Researcher: The target is an HPr family phosphocarrier protein from Blautia, possibly just one domain of it: MTTANKTIKINDIEAAKKLVSAAVRCPFDIDIVSKGKIFIDAKSILGVLSLGIEEPLELKYEGYDENFESIVSSMLS

The starting binder is a nanobody, numbered sequentially along its chain: DVQLVESGGGLVQPGGSLRLSCAASGRTFSIYGMGWFRQAPGKEREFIGAIKVSSGRTYYALSEKGRFTISRDNSKNTLYLQMNSLRPEDTAVYYCAAATEIGGYGEKFFDYWGQGTLVTVSS

Modelled complex:
């Protein structure tokens, strides 16, 4: 599968930092979609911090990175 | 530092097609993303979609079934909006916008805006 679409929640600032740190290491784009219409680049700490804590978010990307998958699995809704 | 000029607007009949252009000039190397918005009379400005310059990845907020397509010609620093199967409710001023910082796509992330081009869909 070359496309991922997962529902996540970012529970606190530390979770946001972990997500961004893992995302910046990926060679592929990673998008967070809030409310179906706000698209955030997961590699931007400022963008991710603009999101609501515990808000259900769509995480979208095309690619695979073992470390990133591990971090994301801890945030699955 | 970035100037955006839209063109291609005009009067078109329902069911017709129109292609809008947005020429970027100035510090174009700093552009992270470009997008299209529209504002109908008496309504709030509405996000249509955007393109990430480095990857060409497109993002669409419209629920319409693929009637609008965003593309960009990197060699000309020109953004396009192809609009098909136009309806009277598509009548609006269409705006091109550019973002120079990484963040996201939505009105608050765009730093530079064009003056707009009017599209009227009427018989």
């Amino acid at each position: 599968m070359t496309t991922a679409n997962k529902t996540i929640k970012i529970n606190d600032i530390e979770a946001a930092k972990k997500l961004v740190s893992a995302a910046v290491r990926c060679p592929f784009d990673i998008d967070i979609v809030s409310k179906g219409k706000i698209f955030i680049d997961a590699k931007s700490i400022l963008g991710v911090l603009s999101l609501g804590i515990e808000e259900p978010l769509e995480l979208k990307y095309e690619g695979y990175d073992e470390n990133f998958e591990s971090i994301v699995s801890s945030m699955l809704s | 530092d970035v100037q955006l000029v839209e063109s291609g607007g005009g009067l078109v009949q329902p069911g017709g097609s129109l292609r809008l252009s947005c020429a970027a000039s100035g510090r174009t190397f700093s552009i992270y993303g470009m997008g299209w918005f529209r504002q109908a009379p008496g309504k709030e400005r509405e996000f249509i979609g955007a393109i990430k310059v480095s990857s060409g990845r497109t993002y669409y907020a419209l629920s319409e079934k693929g009637r609008f397509t965003i593309s960009r010609d990197n060699s000309k620093n020109t953004l396009y909006l192809q609009m098909n199967s136009l309806r009277p409710e598509d009548t609006a001023v269409y705006y091109c916008a550019a973002a120079t910082e990484i963040g996201g796509y939505g009105e608050k992330f765009f730093d530079y805006w064009g003056q707009g081009t009017l599209v009227t869909v009427s018989s």

How does it sit on the target?

Modeller: The prediction cannot place it with any confidence. All the structures and binding effects we discuss come from computation rather than measurement.

Researcher: The first round makes the substitution Y59R in the binder's CDR2. What happens?

Modeller: The tyrosine has no reliable contacts to describe. With arginine, the design is predicted to bind more tightly and becomes the incumbent, the design that further substitutions build on. R59 forms a salt bridge with target D31 and rests against target F39 and K60. Pairing with the acid probably helps locate the binder, despite that lysine's positive charge nearby.

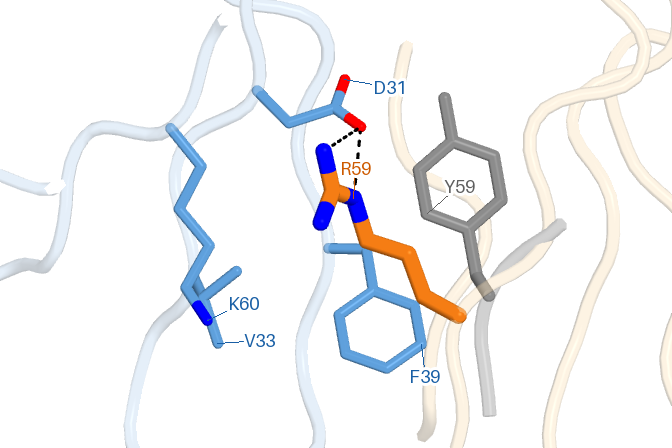
Y59R is shown with the old side chain in gray, the new one in orange, and target D31, V33, F39 and K60 in blue. Throughout, dashed lines are the polar contacts of just the one model drawn; the text goes by what most predictions agree on, which may be fewer bonds.

Researcher: What about R59K, exchanging the arginine paired with target D31 for lysine?

Modeller: Predicted binding is far weaker, and the binder no longer has a definite placement. R59 stays. Positive charge alone seems insufficient: arginine's flat guanidinium group can hydrogen bond to a carboxylate while lying against an aromatic ring, which lysine does less well.

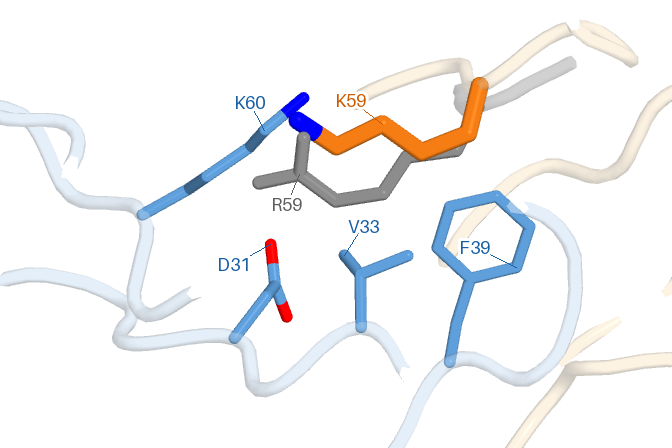
R59K is shown with target D31, V33, F39 and K60.

Researcher: In CDR3, how does F109A fare?

Modeller: The phenylalanine lies against target I38, I40 and S50. Cut back to alanine, the design is predicted to bind more weakly, so F109 remains. The pose becomes uncertain, perhaps because a methyl group cannot cover those hydrophobic isoleucines.

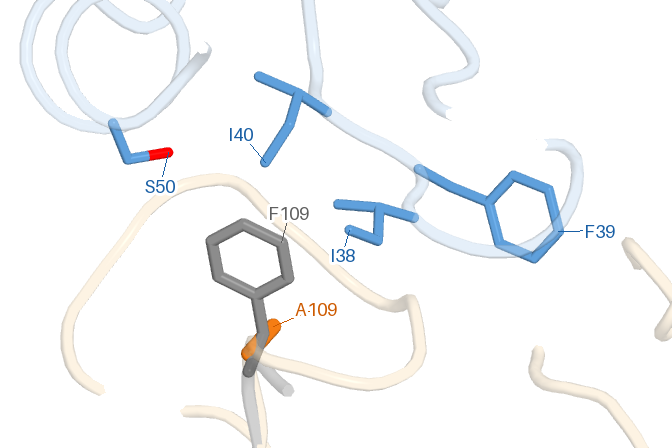
F109A is shown with target I38, F39, I40 and S50.

Researcher: And E107M, in the same loop?

Modeller: E107 meets target K37 through a salt bridge, packing and a hydrogen bond between backbones. The methionine variant is expected to bind more weakly and is dropped. It has no dependable pose to inspect, but losing the charge pair is a plausible cause.

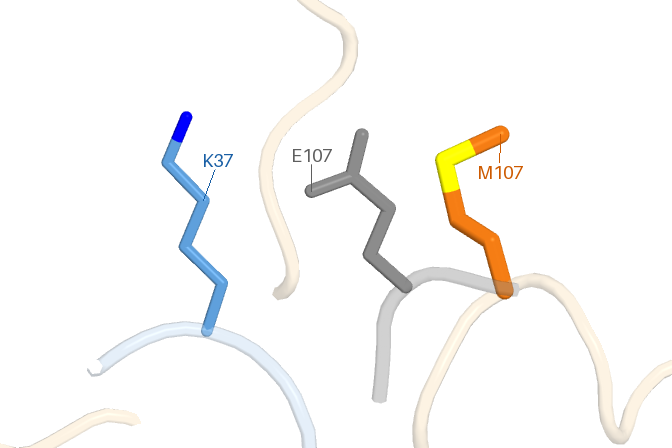
E107M is shown beside target K37.

Researcher: F109I puts a different hydrophobic residue where the ring touches target I38, I40 and S50. What follows?

Modeller: It is predicted to bind more weakly, with no clear docking position, and phenylalanine is retained. Hydrophobicity is apparently not enough. Isoleucine is shorter and branches near the backbone, so like alanine it may lack the reach.

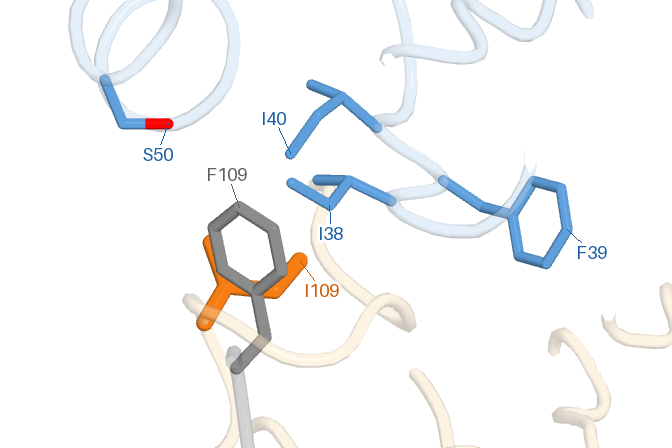
F109I is shown with target I38, F39, I40 and S50.

Researcher: What does G106N do in CDR3?

Modeller: The glycine only grazes target K37, I38 and F39. With asparagine, the design is predicted to bind far more tightly and becomes the incumbent. N106 hydrogen bonds to the backbone of target K37 and F39 and leans on target I38. An amide both donates and accepts hydrogen bonds, which likely suits exposed backbone.

Contacts change elsewhere too. Binder R57 and R59 reach target D29, while binder K52 loses its salt bridge to target D31 and approaches the like charge of target K43. The gain may therefore not be purely local.

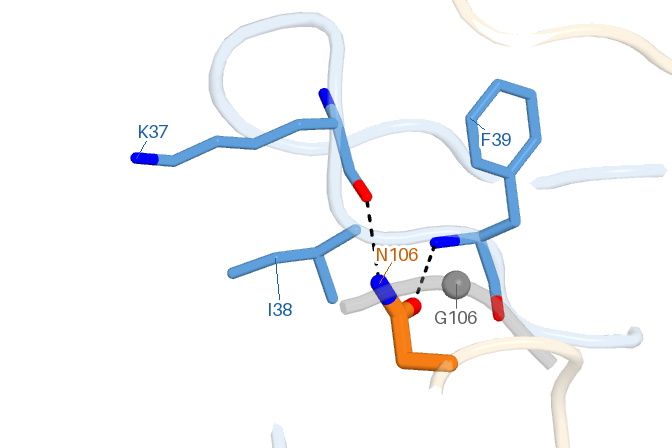
G106N is shown with target K37, I38 and F39.

Researcher: How about G103H, earlier in that loop?

Modeller: G103 makes a backbone hydrogen bond with the backbone of target D41. Histidine is predicted to make binding far weaker, and glycine stays. The bond survives, and H103 even adds a hydrogen bond to target S44 and contact with target L46. However, binder Y32 loses its hydrogen bond to target D41, and binder I102 leaves target K43. The added bulk seems to unsettle its neighbours.

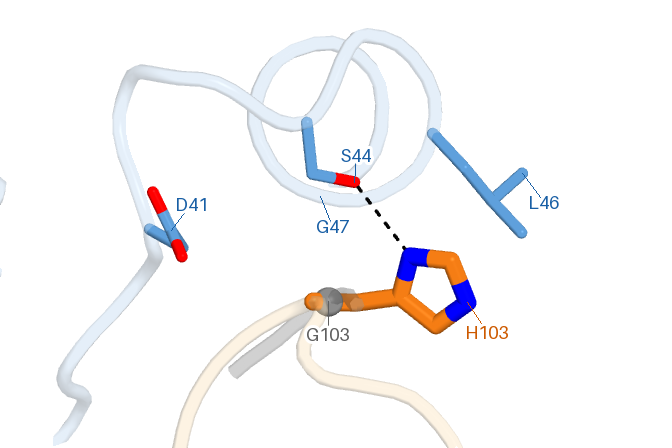
G103H is shown with target D41, S44, L46 and G47.

Researcher: Y105F removes a hydroxyl from CDR3. What is the effect?

Modeller: Y105 sits against target F39, and their backbones hydrogen bond. Predicted binding is essentially unchanged, so the incumbent keeps tyrosine. Phenylalanine preserves those interactions, suggesting the hydroxyl matters little. Binder N106 loses its bond to target K37 without evident cost.

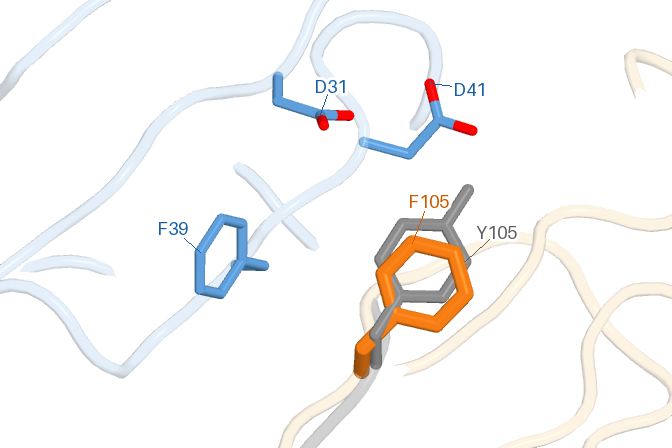
Y105F is shown with target D31, F39 and D41.

Researcher: And G103V, at the glycine bonded to the backbone of target D41?

Modeller: This variant is expected to bind more weakly and is set aside. The backbone bond persists, but the pose shifts, and binder Y32 again loses its hydrogen bond to target D41. Binder F47 also leaves target F39, and binder K52 loses its salt bridge with target D29. Together with histidine, this suggests that a side chain fits here only at the expense of surrounding contacts.

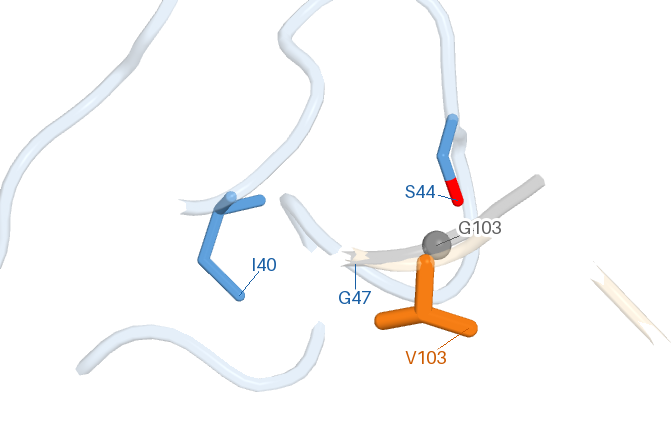
G103V is shown with target I40, S44 and G47.

Researcher: Back in CDR2, what comes of R57K?

Modeller: R57 touches target D29 and E62. The lysine version is predicted to bind about as tightly, and is not adopted. Of those partners it keeps only target D29, so the contact with target E62 looks dispensable.

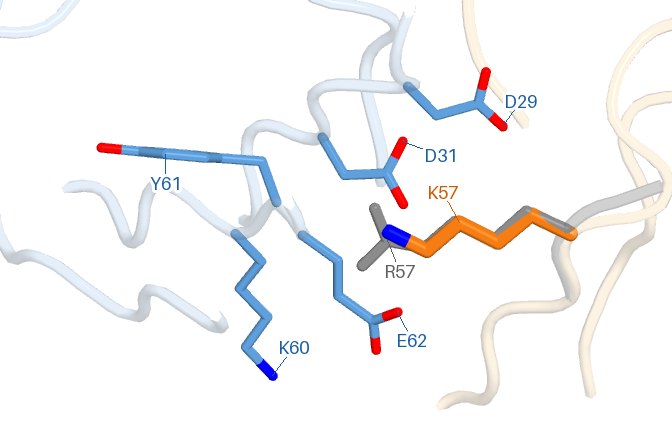
R57K is shown with target D29, D31, K60, Y61 and E62.

Researcher: The next round tries F109M. How does it compare?

Modeller: In this incumbent, F109 rests on target I40. Methionine leaves predicted binding about level, and F109 stays. M109 still reaches that isoleucine, which fits a need for hydrophobic length, although alanine and isoleucine were tried in an earlier design. Binder N106 loses its hydrogen bonds and packing, while binder L62 gains a backbone hydrogen bond with target G36, possibly compensating.

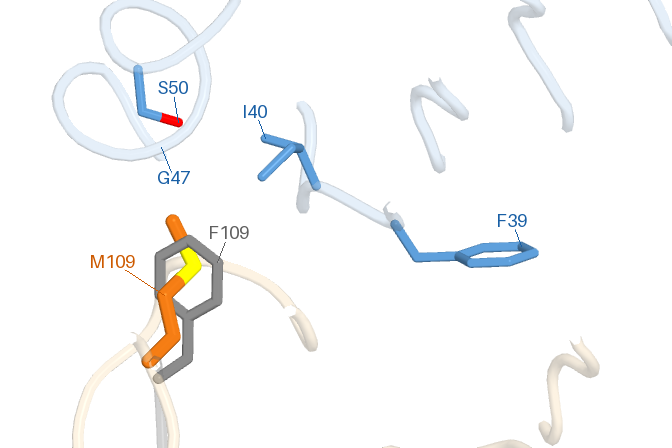
F109M is shown with target F39, I40, G47 and S50.

Researcher: What about I102R in CDR3?

Modeller: I102 lies across target D41, K43 and S44. With arginine, the design is predicted to bind far more weakly, so isoleucine is kept. R102 touches the same residues and adds a salt bridge to target D41, but binder N106 loses its hydrogen bonds to the target backbone. The new charge pair may not repay the cost of disturbing the loop and shedding water from arginine.

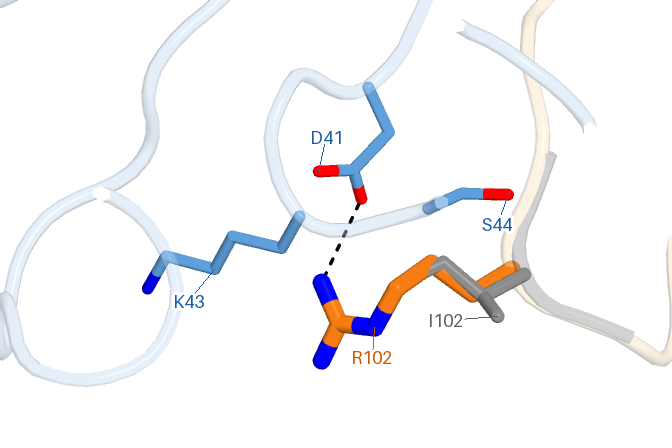
I102R is shown with target D41, K43 and S44.

Researcher: N106D changes the amide bonded to the backbone of target K37 and F39 into an acid. What is predicted?

Modeller: Much weaker binding is expected, and N106 remains. Aspartate still touches target I38, but the hydrogen bonds disappear. Its side chain cannot donate to a backbone carbonyl, and holding a poorly partnered charge there probably adds a further penalty.

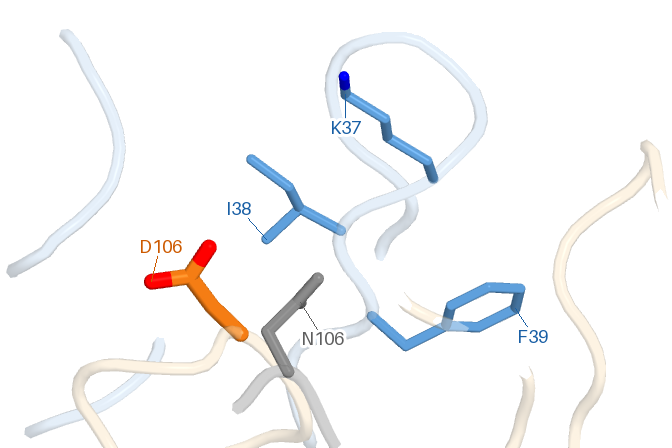
N106D is shown with target K37, I38 and F39.

Researcher: And A99G, near the start of CDR3?

Modeller: A99 has no consistent contact with the target. The computed binding hardly changes, and alanine stays. Glycine makes no steady contact either, so the methyl group appears unimportant to the interface.

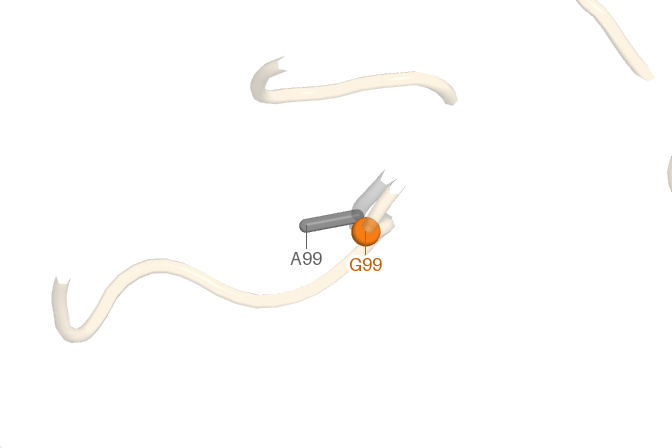
A99G is shown, with no target residue near enough to draw.

Researcher: What happens with G104R, in the middle of the loop?

Modeller: G104 just brushes target F39, I40 and D41. The arginine variant is predicted to bind far more weakly and is discarded. No convincing pose remains. The loop probably runs too close to the target for a large side chain, or needs a backbone shape that favors glycine.

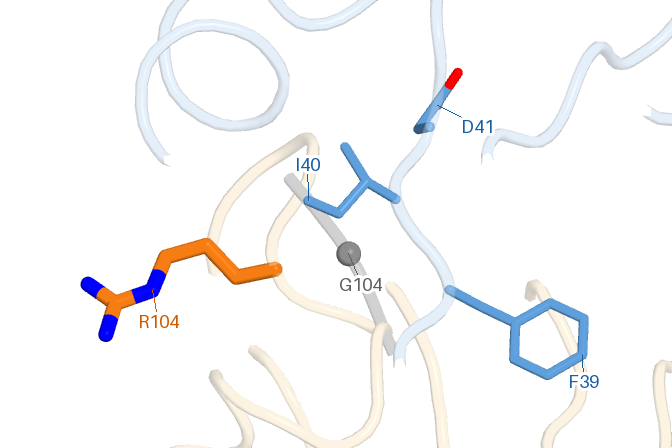
G104R is shown with target F39, I40 and D41.

Researcher: How does F110M fare, toward the end of CDR3?

Modeller: F110 makes no lasting contact with the target. With methionine, the design is predicted to bind more tightly and takes over as incumbent. M110 has no steady target partner either, so the contacts do not explain the gain. An effect on the loop's shape is only a guess.

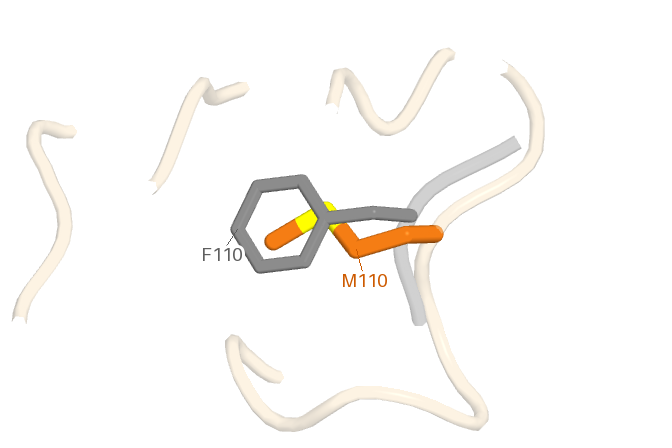
F110M is shown, with no target residue close enough to appear.

Researcher: What about Y105V, where the tyrosine lies against target F39 and pairs with its backbone?

Modeller: The prediction is for far weaker binding, so Y105 is retained. Valine keeps the backbone bond and still touches target F39, while binder K52 loses packing with target D29 and binder N106 its bond to target K37. Since phenylalanine is tolerated here, the broad aromatic surface is likely what valine lacks.

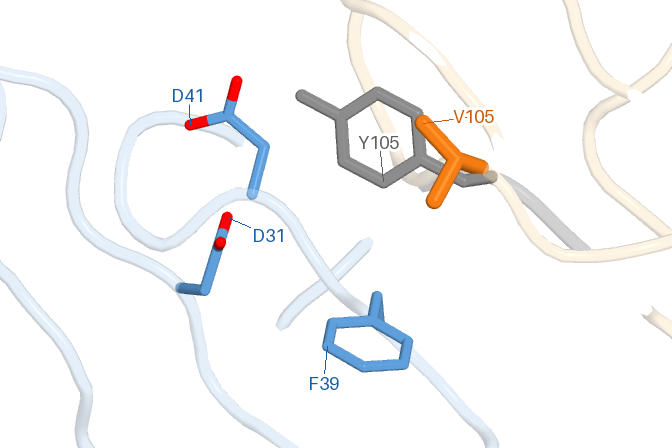
Y105V is shown with target D31, F39 and D41.

Researcher: R59Y restores the starting residue in the present design. With what result?

Modeller: R59 now forms salt bridges with target D29 and D31 and contacts target F39. The reverted design is predicted to bind far more weakly, and arginine stays. Tyrosine hydrogen bonds to target D31 and still meets target F39, but a neutral hydroxyl seems a poor replacement for guanidinium at this acidic patch.

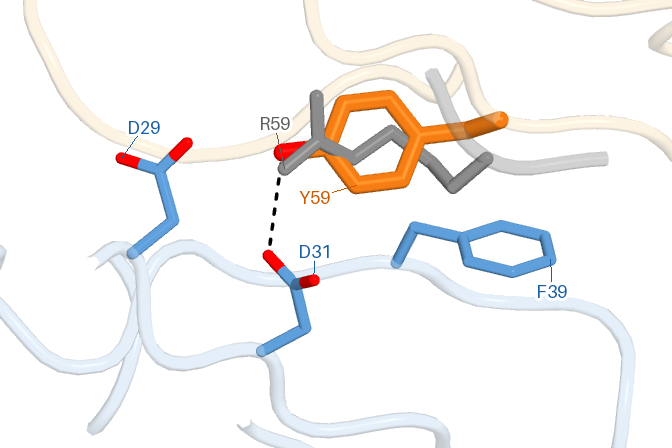
R59Y is shown with target D29, D31 and F39.

Researcher: And R57S, shortening the CDR2 arginine that rests on target D29?

Modeller: Predicted binding is much the same, so the incumbent stands. Serine hydrogen bonds to target D29, while binder R59 loses its salt bridge to that residue. Taken with the lysine result, position 57 seems to require neither length nor charge.

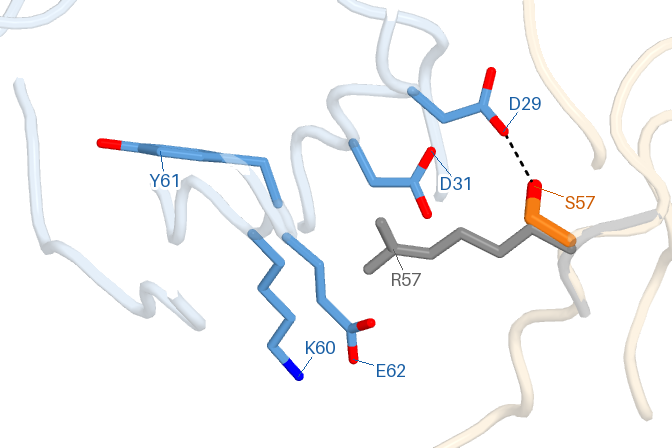
R57S is shown with target D29, D31, K60, Y61 and E62.

Researcher: Which design comes out best overall?

Modeller: The one carrying Y59R, G106N and F110M. It has a confidently modelled interface and is predicted to bind far more tightly than the start. Its sequence is: DVQLVESGGGLVQPGGSLRLSCAASGRTFSIYGMGWFRQAPGKEREFIGAIKVSSGRTRYALSEKGRFTISRDNSKNTLYLQMNSLRPEDTAVYYCAAATEIGGYNEKFMDYWGQGTLVTVSS

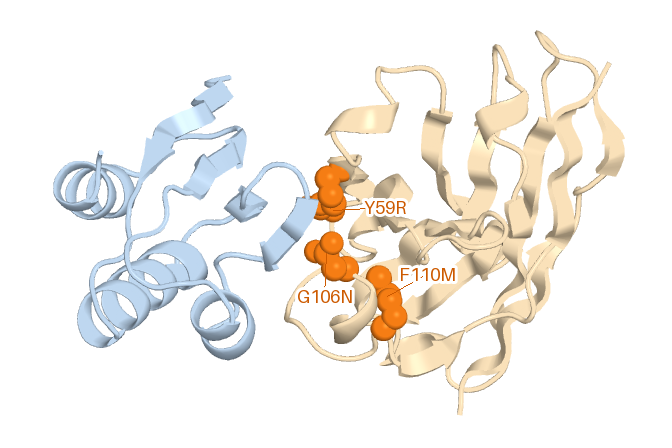
The final complex is shown with the target in pale blue, the binder in pale orange, and the side chains that differ from the start as orange spheres.

Researcher: So what does this target want from a binder?

Modeller: The predictions favor a CDR3 that follows the target backbone from K37 to D41. Binder G103 and Y105 pair with it through their own backbones, and position 106 does best with a neutral amide. They also favor isoleucine at binder position 102, glycines at 103 and 104, an aromatic ring at 105 against target F39, and a long hydrophobic side chain at 109 against target I40. Glutamate is preferred to methionine at 107, though it has no steady contact in the final complex, and methionine helps at 110 for unclear reasons.

In CDR2, they favor arginine at 59, facing target D29 and D31, while 57 is permissive. Binder K52 adds salt bridges to target D29 and D41, and binder Y32, F47 and S55 also contact the target, but none of these is varied.

The changes to avoid, on these predictions, are bulk at the binder's loop glycines, arginine at 102, an acid at 106, short side chains at 105 or 109, and lysine or tyrosine at 59. An added contact is no guarantee of tighter predicted binding when it displaces those around it.